# Substitutions in an antibody Fv against an HPt domain-containing protein

The starting design was an antibody Fv modelled against the helices of an HPt domain-containing protein from an unclassified Sphingobium, with its heavy chain making most of the contacts. Every structure and binding outcome described here came from computation rather than experiment.

Target sequence: MTGVDVRLEQLRLRFLARCQADLVNIRNPSLPMEDLQKIAHRIAGMAGTVGLGTLGDAAFALDQEFRHGKEGHAAQRVLAERFADALEITLERHSPKA

Starting design: VH: EVQLVESGGGLVQPGGSLRLSCAASGFDIIDYLIHWVRQAPGKGLEWVGWIYADYNDSDYADSVKGRFTISADTSKNTAYLQMNSLRAEDTAVYYCARQSYEGIYWGQGTLVTVSS VL: DIQMTQSPSSLSASVGDRVTITCRASQDNKYWLAWYQQKPGKAPKLLIYSANTLKSGVPSRFSGSGSGTDFTLTISSLQPEDFATYYCQQKDLLIWTFGQGTKVEIK

Here is the predicted structure of the unmutated complex.
Amino acid sequence: MTGVDVRLEQLRLRFLARCQADLVNIRNPSLPMEDLQKIAHRIAGMAGTVGLGTLGDAAFALDQEFRHGKEGHAAQRVLAERFADALEITLERHSPKA
Amino acid sequence: EVQLVESGGGLVQPGGSLRLSCAASGFDIIDYLIHWVRQAPGKGLEWVGWIYADYNDSDYADSVKGRFTISADTSKNTAYLQMNSLRAEDTAVYYCARQSYEGIYWGQGTLVTVSS
Amino acid sequence: DIQMTQSPSSLSASVGDRVTITCRASQDNKYWLAWYQQKPGKAPKLLIYSANTLKSGVPSRFSGSGSGTDFTLTISSLQPEDFATYYCQQKDLLIWTFGQGTKVEIK
């Protein structure tokens, strides 16, 4: 664990515990797009802080698509799938066990 | 529409106390680290500390550790900076701030003057 | 602790000049570096994040470069409204670290 503070790891684990429910919600095809944007915005803002830059990048790409409003429901769907995949991979890598 | 508004600044004597408020809108403070940053007149930006209200976890710069306490009231969506044992060098504009991917959402700041 | 050292501490330049400000971190923490512009009496304004990505709405005369520990902010053609103090910022273990600032004065 190169350069990682114990406190940073504790905050990361708490952040990821919250993200478990986020993944379930993101995978729900009935989730309102406003709620998806809120999740993406929160994760984009916090993921880098807790050392999860790749997750942060995926969340930000989706958040930016929502905020800058190019008419692209297909783009939003692609980015939402990438975001959900990045989140799932991140949760698996930091899972305490299988 | 992310907005942070500080209040509670003013004139206070050395050794005194003051509490600043940071009212947030457009997001829930429980979801983020809320930071305090200060800027002495004519000087640069100095990080003061942060709070993660979800777990009531916080950390502070060495210059204020033991004198300042950051807290939050999630029901009011407001963070607080309690400043005790104030010194002349604590004179500054105090900002609350939230990290985003692009950088920092800043409040407008509130001035604290510590003077006899 | 990460230290951020900006240079120069101040400079004077004419409208139209190319201005370069550097920022050096004492160690690479591999998160990100941002550049802010601050005018008197105002909160800092984000110009560049992730070292080289221009914030939406910021004029294209601003650019950022660098990696590791050495970073540069460039203003390709200085304008009168660019009179300000510029700060770099990098995260270290949840602590925000700012450079000392570079004051840009227009002749």
């Amino acid at each position: 664990m190169t350069g990682v503070d114990v406190r940073l790891e504790q905050l990361r684990l708490r952040f990821l515990a919250r993200c478990q429910a986020d993944l379930v919600n993101i995978r729900n095809p009935s989730l309102p797009m406003e709620d998806l944007q809120k999740i993406a915005h929160r994760i984009a803002g916090m993921a880098g802080t807790v050392g999860l830059g790749t997750l942060g990048d995926a969340a930000f790409a989706l958040d930016q698509e929502f905020r800058h409003g190019k008419e692209g429901h297909a783009a939003q769907r692609v980015l939402a799938e990438r975001f959900a995949d990045a989140l799932e991979i991140t949760l698996e890598r930091h899972s305490p066990k299988a | 529409e992310v907005q942070l508004v500080e209040s509670g600044g003013g004139l206070v004597q050395p050794g005194g106390s003051l509490r600043l408020s940071c009212a947030a809108s457009g997001f829930d403070i429980i979801d983020y680290l809320i930071h305090w940053v200060r800027q002495a007149p004519g000087k640069g930006l100095e990080w003061v500390g942060w709070i993660y209200a979800d777990y009531n976890d916080s950390d502070y710069a060495d210059s204020v550790k033991g004198r300042f306490t950051i807290s939050a009231d999630t029901s009011k969506n407001t963070a607080y900076l309690q400043m005790n044992s104030l010194r002349a060098e604590d004179t500054a504009v105090y900002y609350c701030a939230r990290q985003s991917y692009e950088g920092i959402y800043w409040g407008q700041g509130t001035l604290v003057t510590v003077s006899s | 602790d990460i230290q951020m050292t900006q240079s120069p501490s101040s400079l004077s330049a004419s409208v139209g000049d190319r201005v370069t400000i550097t920022c050096r971190a004492s160690q690479d923490n591999k998160y990100w570096l941002a550049w802010y512009q601050q005018k008197p009496g105002k909160a800092p304004k984000l110009l560049i994040y992730s070292a080289n990505t221009l914030k939406s709405g910021v004029p294209s005369r601003f650019s950022g470069s660098g990696s590791g520990t050495d970073f540069t902010l460039t203003i390709s053609s200085l304008q009168p409204e660019d009179f300000a103090t510029y700060y770099c910022q990098q995260k270290d273990l949840l602590i925000w670290t700012f450079g000392q600032g570079t004051k840009v004065e227009i002749k």

Numbering runs sequentially along each chain. HC and LC mark the binder's heavy and light chains, and residues without a prefix belong to the target.

In CDR-H1, HC D31 formed a salt bridge with R18 and, with HC Y32, packed against R42. CDR-H2 lay along R7, L11 and R14, while HC Y101 in CDR-H3 covered A44, G56, D57 and F60. From CDR-L3, LC L94 reached L8 and L11. Each variant was built on, and compared with, the best design so far, called the parent.

## CDR-H2 and the light-chain loops

The HC Y55A/LC Y31H variant showed far poorer predicted binding. HC Y55 had packed against R14, whereas LC Y31, in CDR-L1, had no steady target contact. The variant could not be placed confidently on the target, so neither the responsible substitution nor the mechanism was clear.

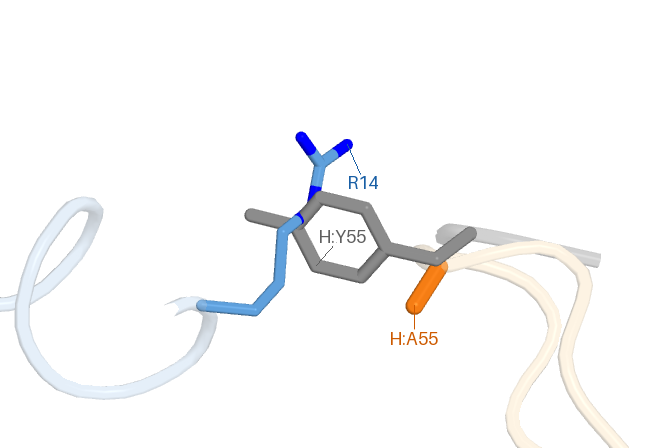
HC Y55A beside target R14, with the old side chain in gray, the new one in orange and target residues in blue. Throughout, dashed lines are the polar contacts of just the one model drawn; the text goes by what most predictions agree on, which may be fewer bonds.

LC W96F, compared with the parent, produced about equivalent predicted binding. Neither aromatic side chain at this CDR-L3 position held a steady target contact, which probably explained the tolerance. Elsewhere, HC D59 gained a salt bridge with R7, HC L33 reached T49 and HC Y101 lost A44. The parent was retained.

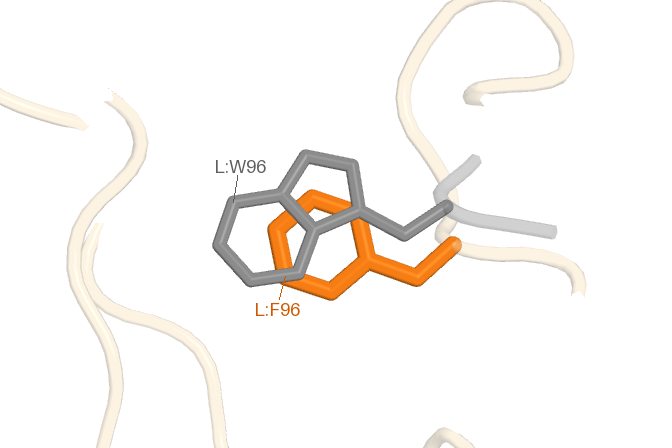
LC W96F, with no target residue near enough to be drawn.

Where HC D57I was made, predicted affinity climbed sharply. The aspartate's salt bridge with R7 gave way to isoleucine packing against L11. Nearby, HC D54 gained packing and a salt bridge with R14, and HC Y55 reached Q10. Covering a leucine with a nonpolar side chain, together with these neighboring gains, apparently outweighed the lost charge pair. This variant became the parent.

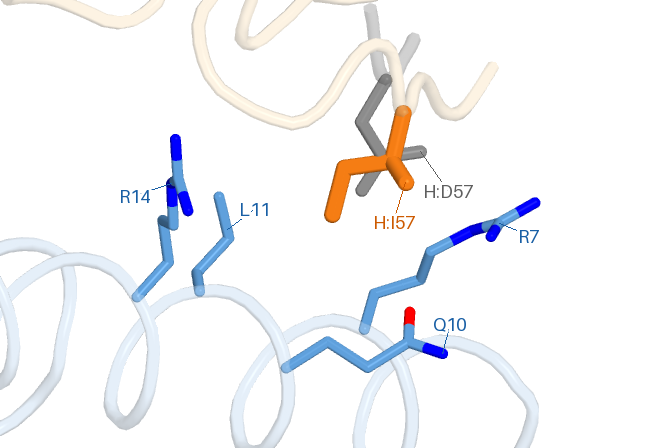
HC D57I among target R7, Q10, L11 and R14.

## CDR-H1 and CDR-L3

For HC Y32W with LC Y49L/L93P/L94I, the predicted verdict was strongly unfavorable. In the parent, HC Y32 had rested on R42, the framework residue LC Y49 had grazed F60, LC L93 had packed against L8, and LC L94 against R7, L8 and L11. No reliable bound arrangement emerged. Proline and a beta-branched isoleucine might have distorted CDR-L3, but the four substitutions could not be separated.

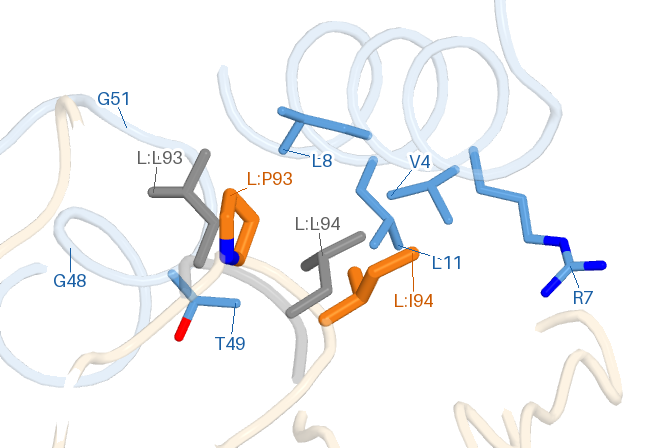
LC L93P/L94I with target V4, R7, L8, L11, G48, T49 and G51.

The next variant, HC Y32V/LC L93Y, was computed to destabilize binding. The valine lost R42 and only brushed M46, while the new tyrosine kept L8 and added T49 and G51. Packing also disappeared between HC D54 and R14, HC Y55 and Q10, and HC Y101 and D57. The wider light-chain footprint seemingly did not offset the heavy-chain losses.

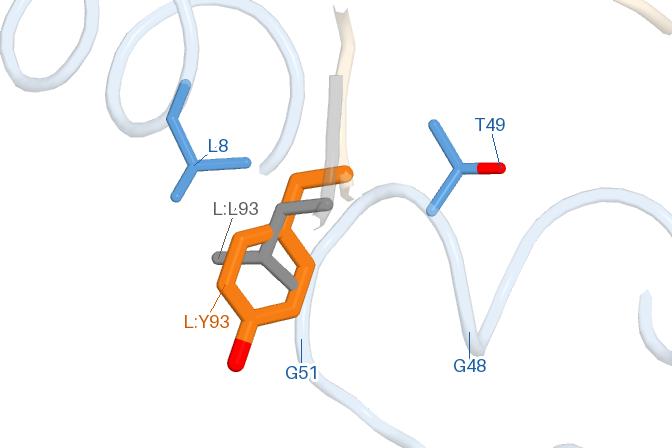
LC L93Y beside target L8, G48, T49 and G51.

With HC Y32F/S58T and LC T53S/K55Q, the binder was expected to hold the target more avidly. HC F32 kept R42 and added H41, and HC T58 preserved the backbone hydrogen bond to R7. Neither CDR-L2 position had a steady contact before or after. HC Y52 and HC D54 both lost hold of R14. The phenylalanine's broader packing was a plausible contributor, although it was not tested alone. All four substitutions were carried forward.

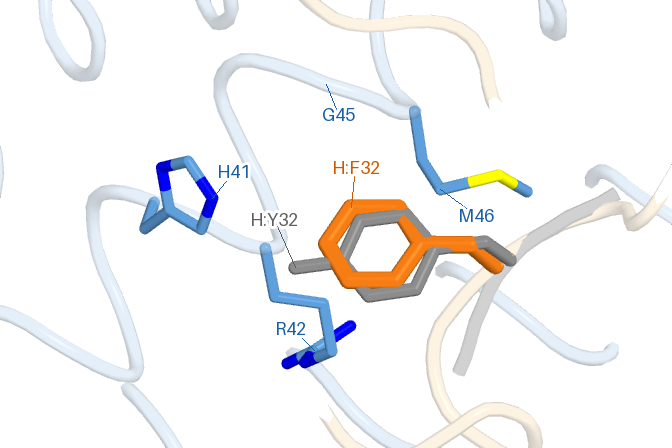
HC Y32F with target H41, R42, G45 and M46.

The LC L94D variant showed much poorer predicted binding. The leucine had packed against R7, L8 and L11, and with aspartate the complex could no longer be modelled confidently. Placing a charge against two leucines probably cost more in desolvation and lost packing than the nearby arginine could repay.

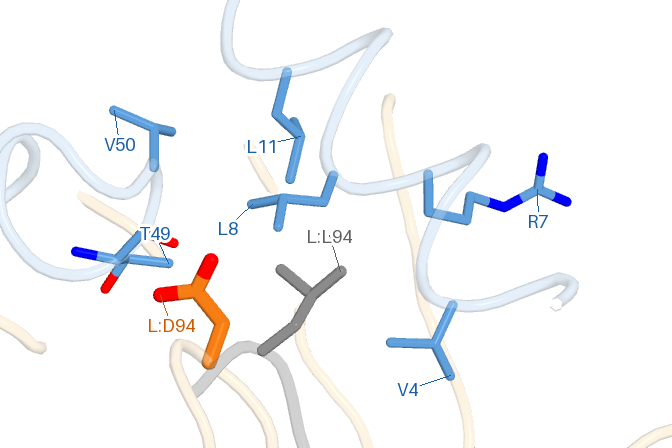
LC L94D, laid onto the parent's pose, with target V4, R7, L8, L11, T49 and V50.

HC D28S produced predicted binding about equal to the parent's. The aspartate had formed a salt bridge with K38, whereas serine made no steady contact, and HC F32 picked up G45. The charge pair seemed to contribute little, as is common where water competes for both partners. The parent was kept.

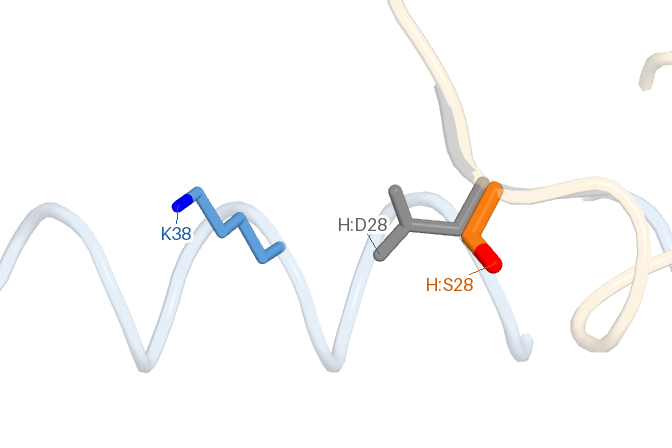
HC D28S near target K38.

## CDR-H3 and the neighboring heavy-chain loops

Where HC F32Y/Y101H was introduced, predicted affinity fell steeply. HC Y101 had packed against A44, G56, D57 and F60 and hydrogen-bonded to D57, but histidine kept only F60. The restored HC Y32 merely skimmed H41, R42, G45 and M46. The HC D28 bridge to K38 and the HC R98 hydrogen bond to H41 also went, despite new packing on T49 and L8. Since earlier parents had carried HC Y32, the histidine was the likelier cause.

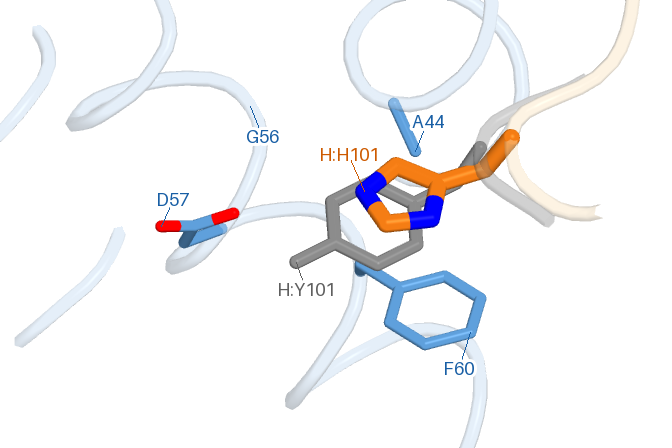
HC Y101H facing target A44, G56, D57 and F60.

For HC Y101D alone, the computed verdict was strongly unfavorable. Aspartate likewise retained only F60, and contacts gained elsewhere with G45, L8 and V4 did not compensate. The short side chain probably could not span the patch, and its charge may have been repelled by target D57. This result isolated the importance of HC position 101.

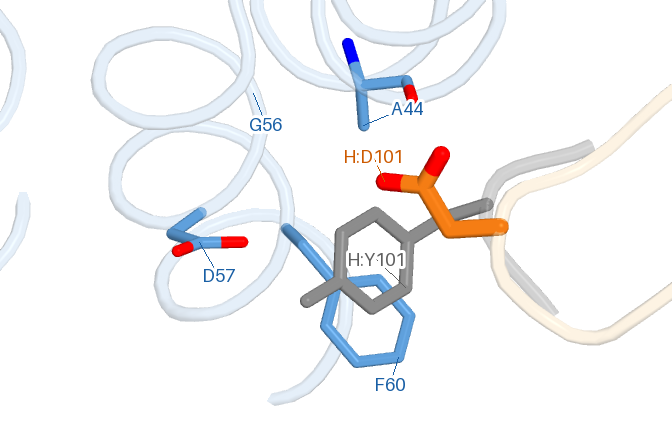
HC Y101D facing target A44, G56, D57 and F60.

The pair HC Y55G/LC L33V was predicted to stabilize binding. Glycine barely reached R14, where the tyrosine had packed, but neighboring HC D54 regained its salt bridge with that arginine. LC position 33, in CDR-L1, had no steady contact in either form. Glycine may have let CDR-H2 adjust, though the pairing left the credit uncertain. The result also suggested that losing the ring was not enough to explain the earlier HC Y55A/LC Y31H outcome. This variant became the parent.

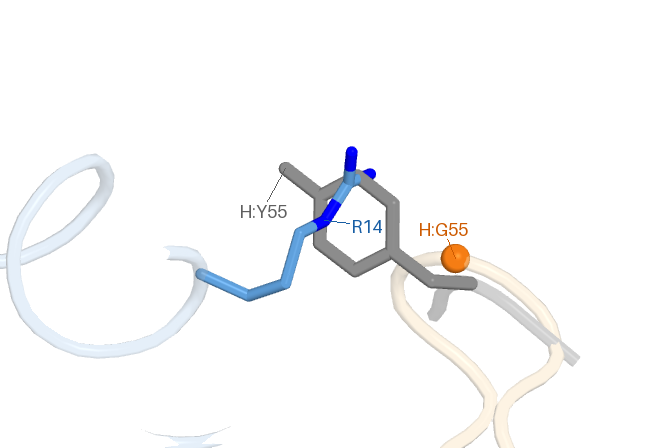
HC Y55G beside target R14.

With HC Y105F, the binder was expected to bind much as before. Removing the hydroxyl removed a hydrogen bond to R67 and left no steady contact. That bond appeared dispensable, perhaps because HC E102 also engaged R67 through a salt bridge. The substitution was not carried forward.

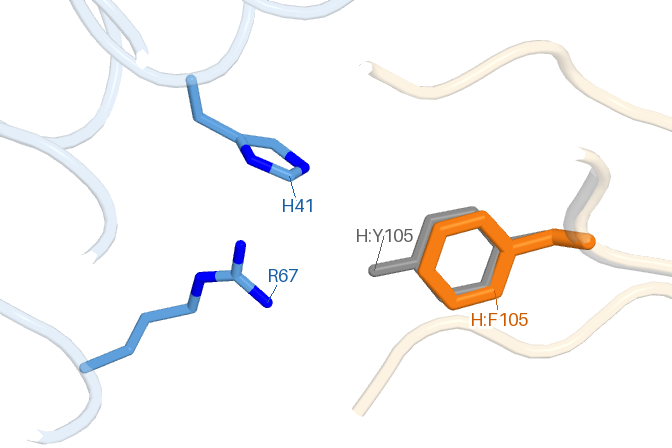
HC Y105F near target H41 and R67.

The variant combining HC F32Q/W50V/Y101I with LC D92L showed far poorer predicted binding. Glutamine lost H41 and hardly met R42, and valine gave up the tryptophan's packing on R7 and L11. Isoleucine kept A44 and F60 but lost G56 and D57, while LC L92 lost G48. Scattered contacts came and went elsewhere. Removing three aromatic rings probably thinned the packing across the interface, though no individual share could be assigned.

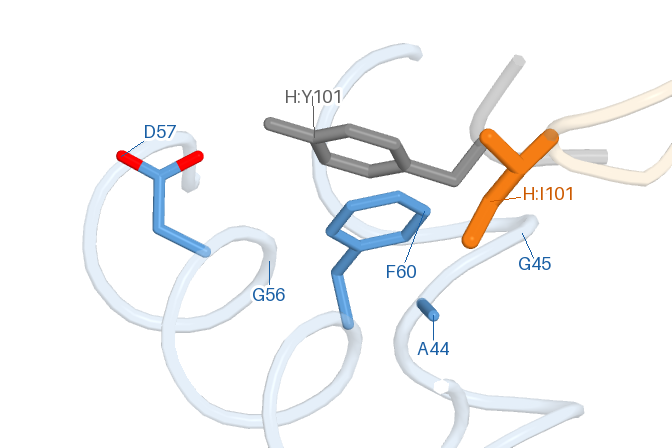
HC Y101I with target A44, G45, G56, D57 and F60.

HC D31S/Y52S/D54Q/E102K, set against the parent, produced much looser predicted binding. HC D31, HC D54 and HC E102 had formed salt bridges with R18, R14 and R67 respectively, and HC Y52 had packed against L11 and M46. The variant's placement on the target was too uncertain to read. Removing three acids and adding a lysine plausibly mismatched this arginine-rich surface, but the missing ring could also have mattered.

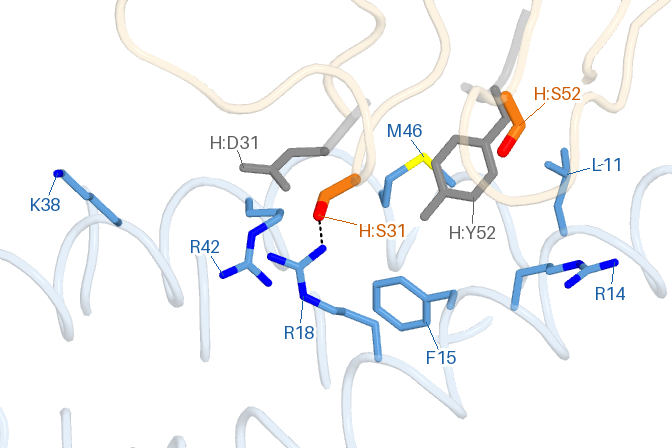
HC D31S/Y52S with target L11, R14, F15, R18, K38, R42 and M46.

## Contacts around target R7 to R18 and H41 to T49

Where HC F32L/LC L94T was made, predicted affinity dropped. HC L32 left H41 and R42 and only grazed M46, while LC T94 traded R7, L8 and L11 for T49. Other residues gained contacts with T49 and R7 but lost them with K38, H41 and G48. Both new side chains seemed to fit their patches less well, and either could have caused the decline.

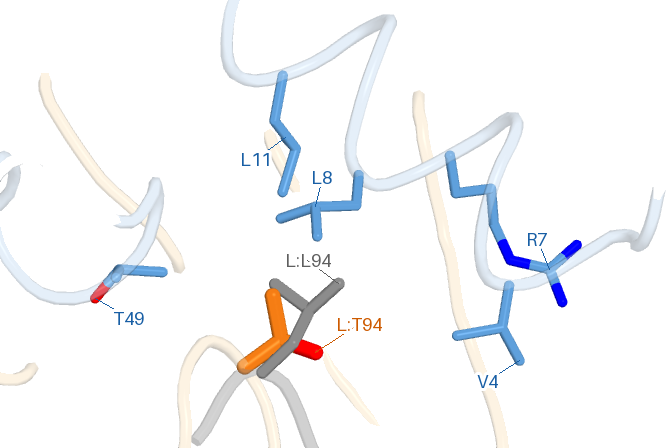
LC L94T with target V4, R7, L8, L11 and T49.

For HC I30T, the predicted verdict was roughly neutral. The hydrogen bond to R18 came from the backbone and survived, which probably explained the tolerance. HC D28 lost its bridge to K38 and HC R98 its packing on H41, without evident cost. The parent stayed in place.

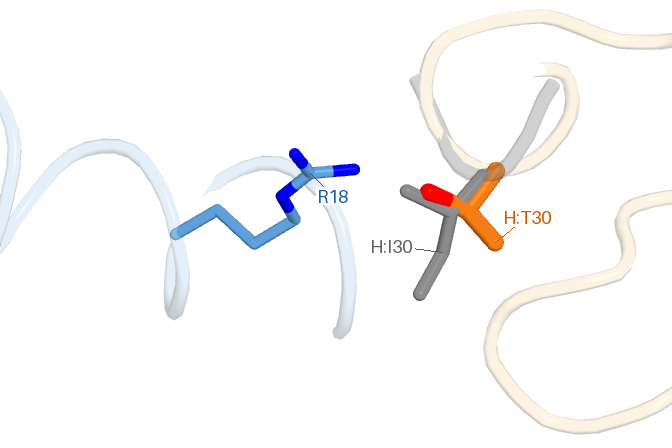
HC I30T beside target R18.

The combination HC G55A/LC L94V was computed to destabilize binding. Alanine packed against R14, which glycine had only brushed, but valine kept just L8 of the leucine's three partners. The shorter reach at LC position 94 was a likely cause, although alanine might also have constrained CDR-H2.

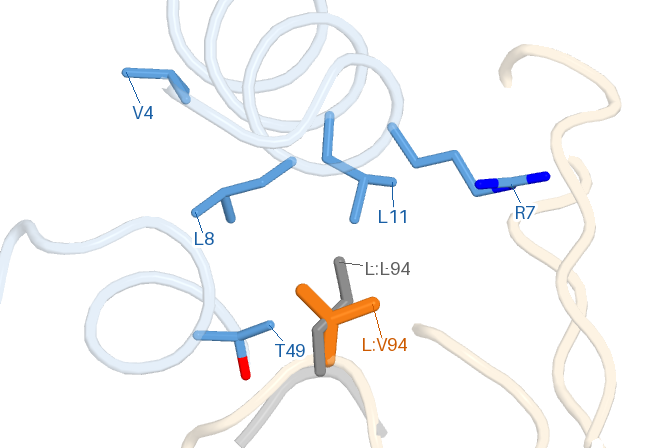
LC L94V with target V4, R7, L8, L11 and T49.

## The resulting complex

The best design overall carried HC Y32F/Y55G/D57I/S58T and LC L33V/T53S/K55Q. It was predicted to bind far better than the starting design, with a confidently modelled interface.

Final design: VH: EVQLVESGGGLVQPGGSLRLSCAASGFDIIDFLIHWVRQAPGKGLEWVGWIYADGNITDYADSVKGRFTISADTSKNTAYLQMNSLRAEDTAVYYCARQSYEGIYWGQGTLVTVSS VL: DIQMTQSPSSLSASVGDRVTITCRASQDNKYWVAWYQQKPGKAPKLLIYSANSLQSGVPSRFSGSGSGTDFTLTISSLQPEDFATYYCQQKDLLIWTFGQGTKVEIK

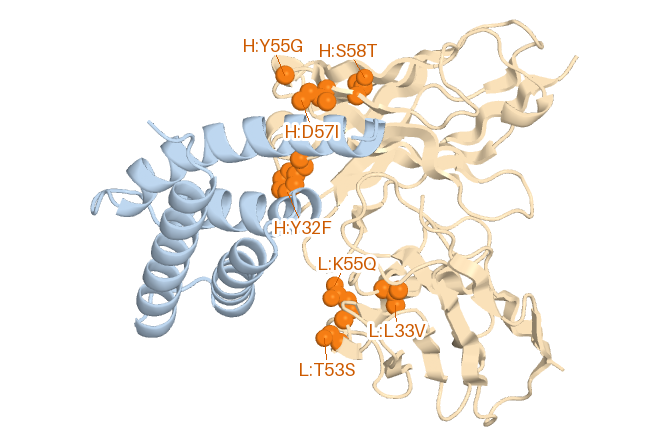
The final complex, with the target in pale blue, the binder in pale orange and side chains that differ from the start as orange spheres.

## What the target wants from a binder

The predictions favored nonpolar coverage of the helix bearing R7, L8 and L11. Leucine suited LC position 94, with HC W50 and HC Y52 also covering L11. Isoleucine in place of HC D57 gave the only improvement traced to a single substitution; it first packed against L11 and lay against Q10 in the final model.

Aromatic rings were favored at two further sites. HC Y101 spanned A44, G56, D57 and F60 and hydrogen-bonded to D57, and every variant replacing it fared far worse. HC F32 suited H41 and R42, although that evidence came only from combined substitutions.

Around these patches, the best model paired HC D31, HC D54 and HC E102 with R18, R14 and R67, and had glycine at HC position 55. The K38 salt bridge, the HC Y105 hydroxyl and the exact side chains at HC position 30 and LC position 96 mattered little. The predictions argued most directly against aspartate at LC position 94 or HC position 101, and more tentatively against shortening those side chains or stripping several rings or acids at once.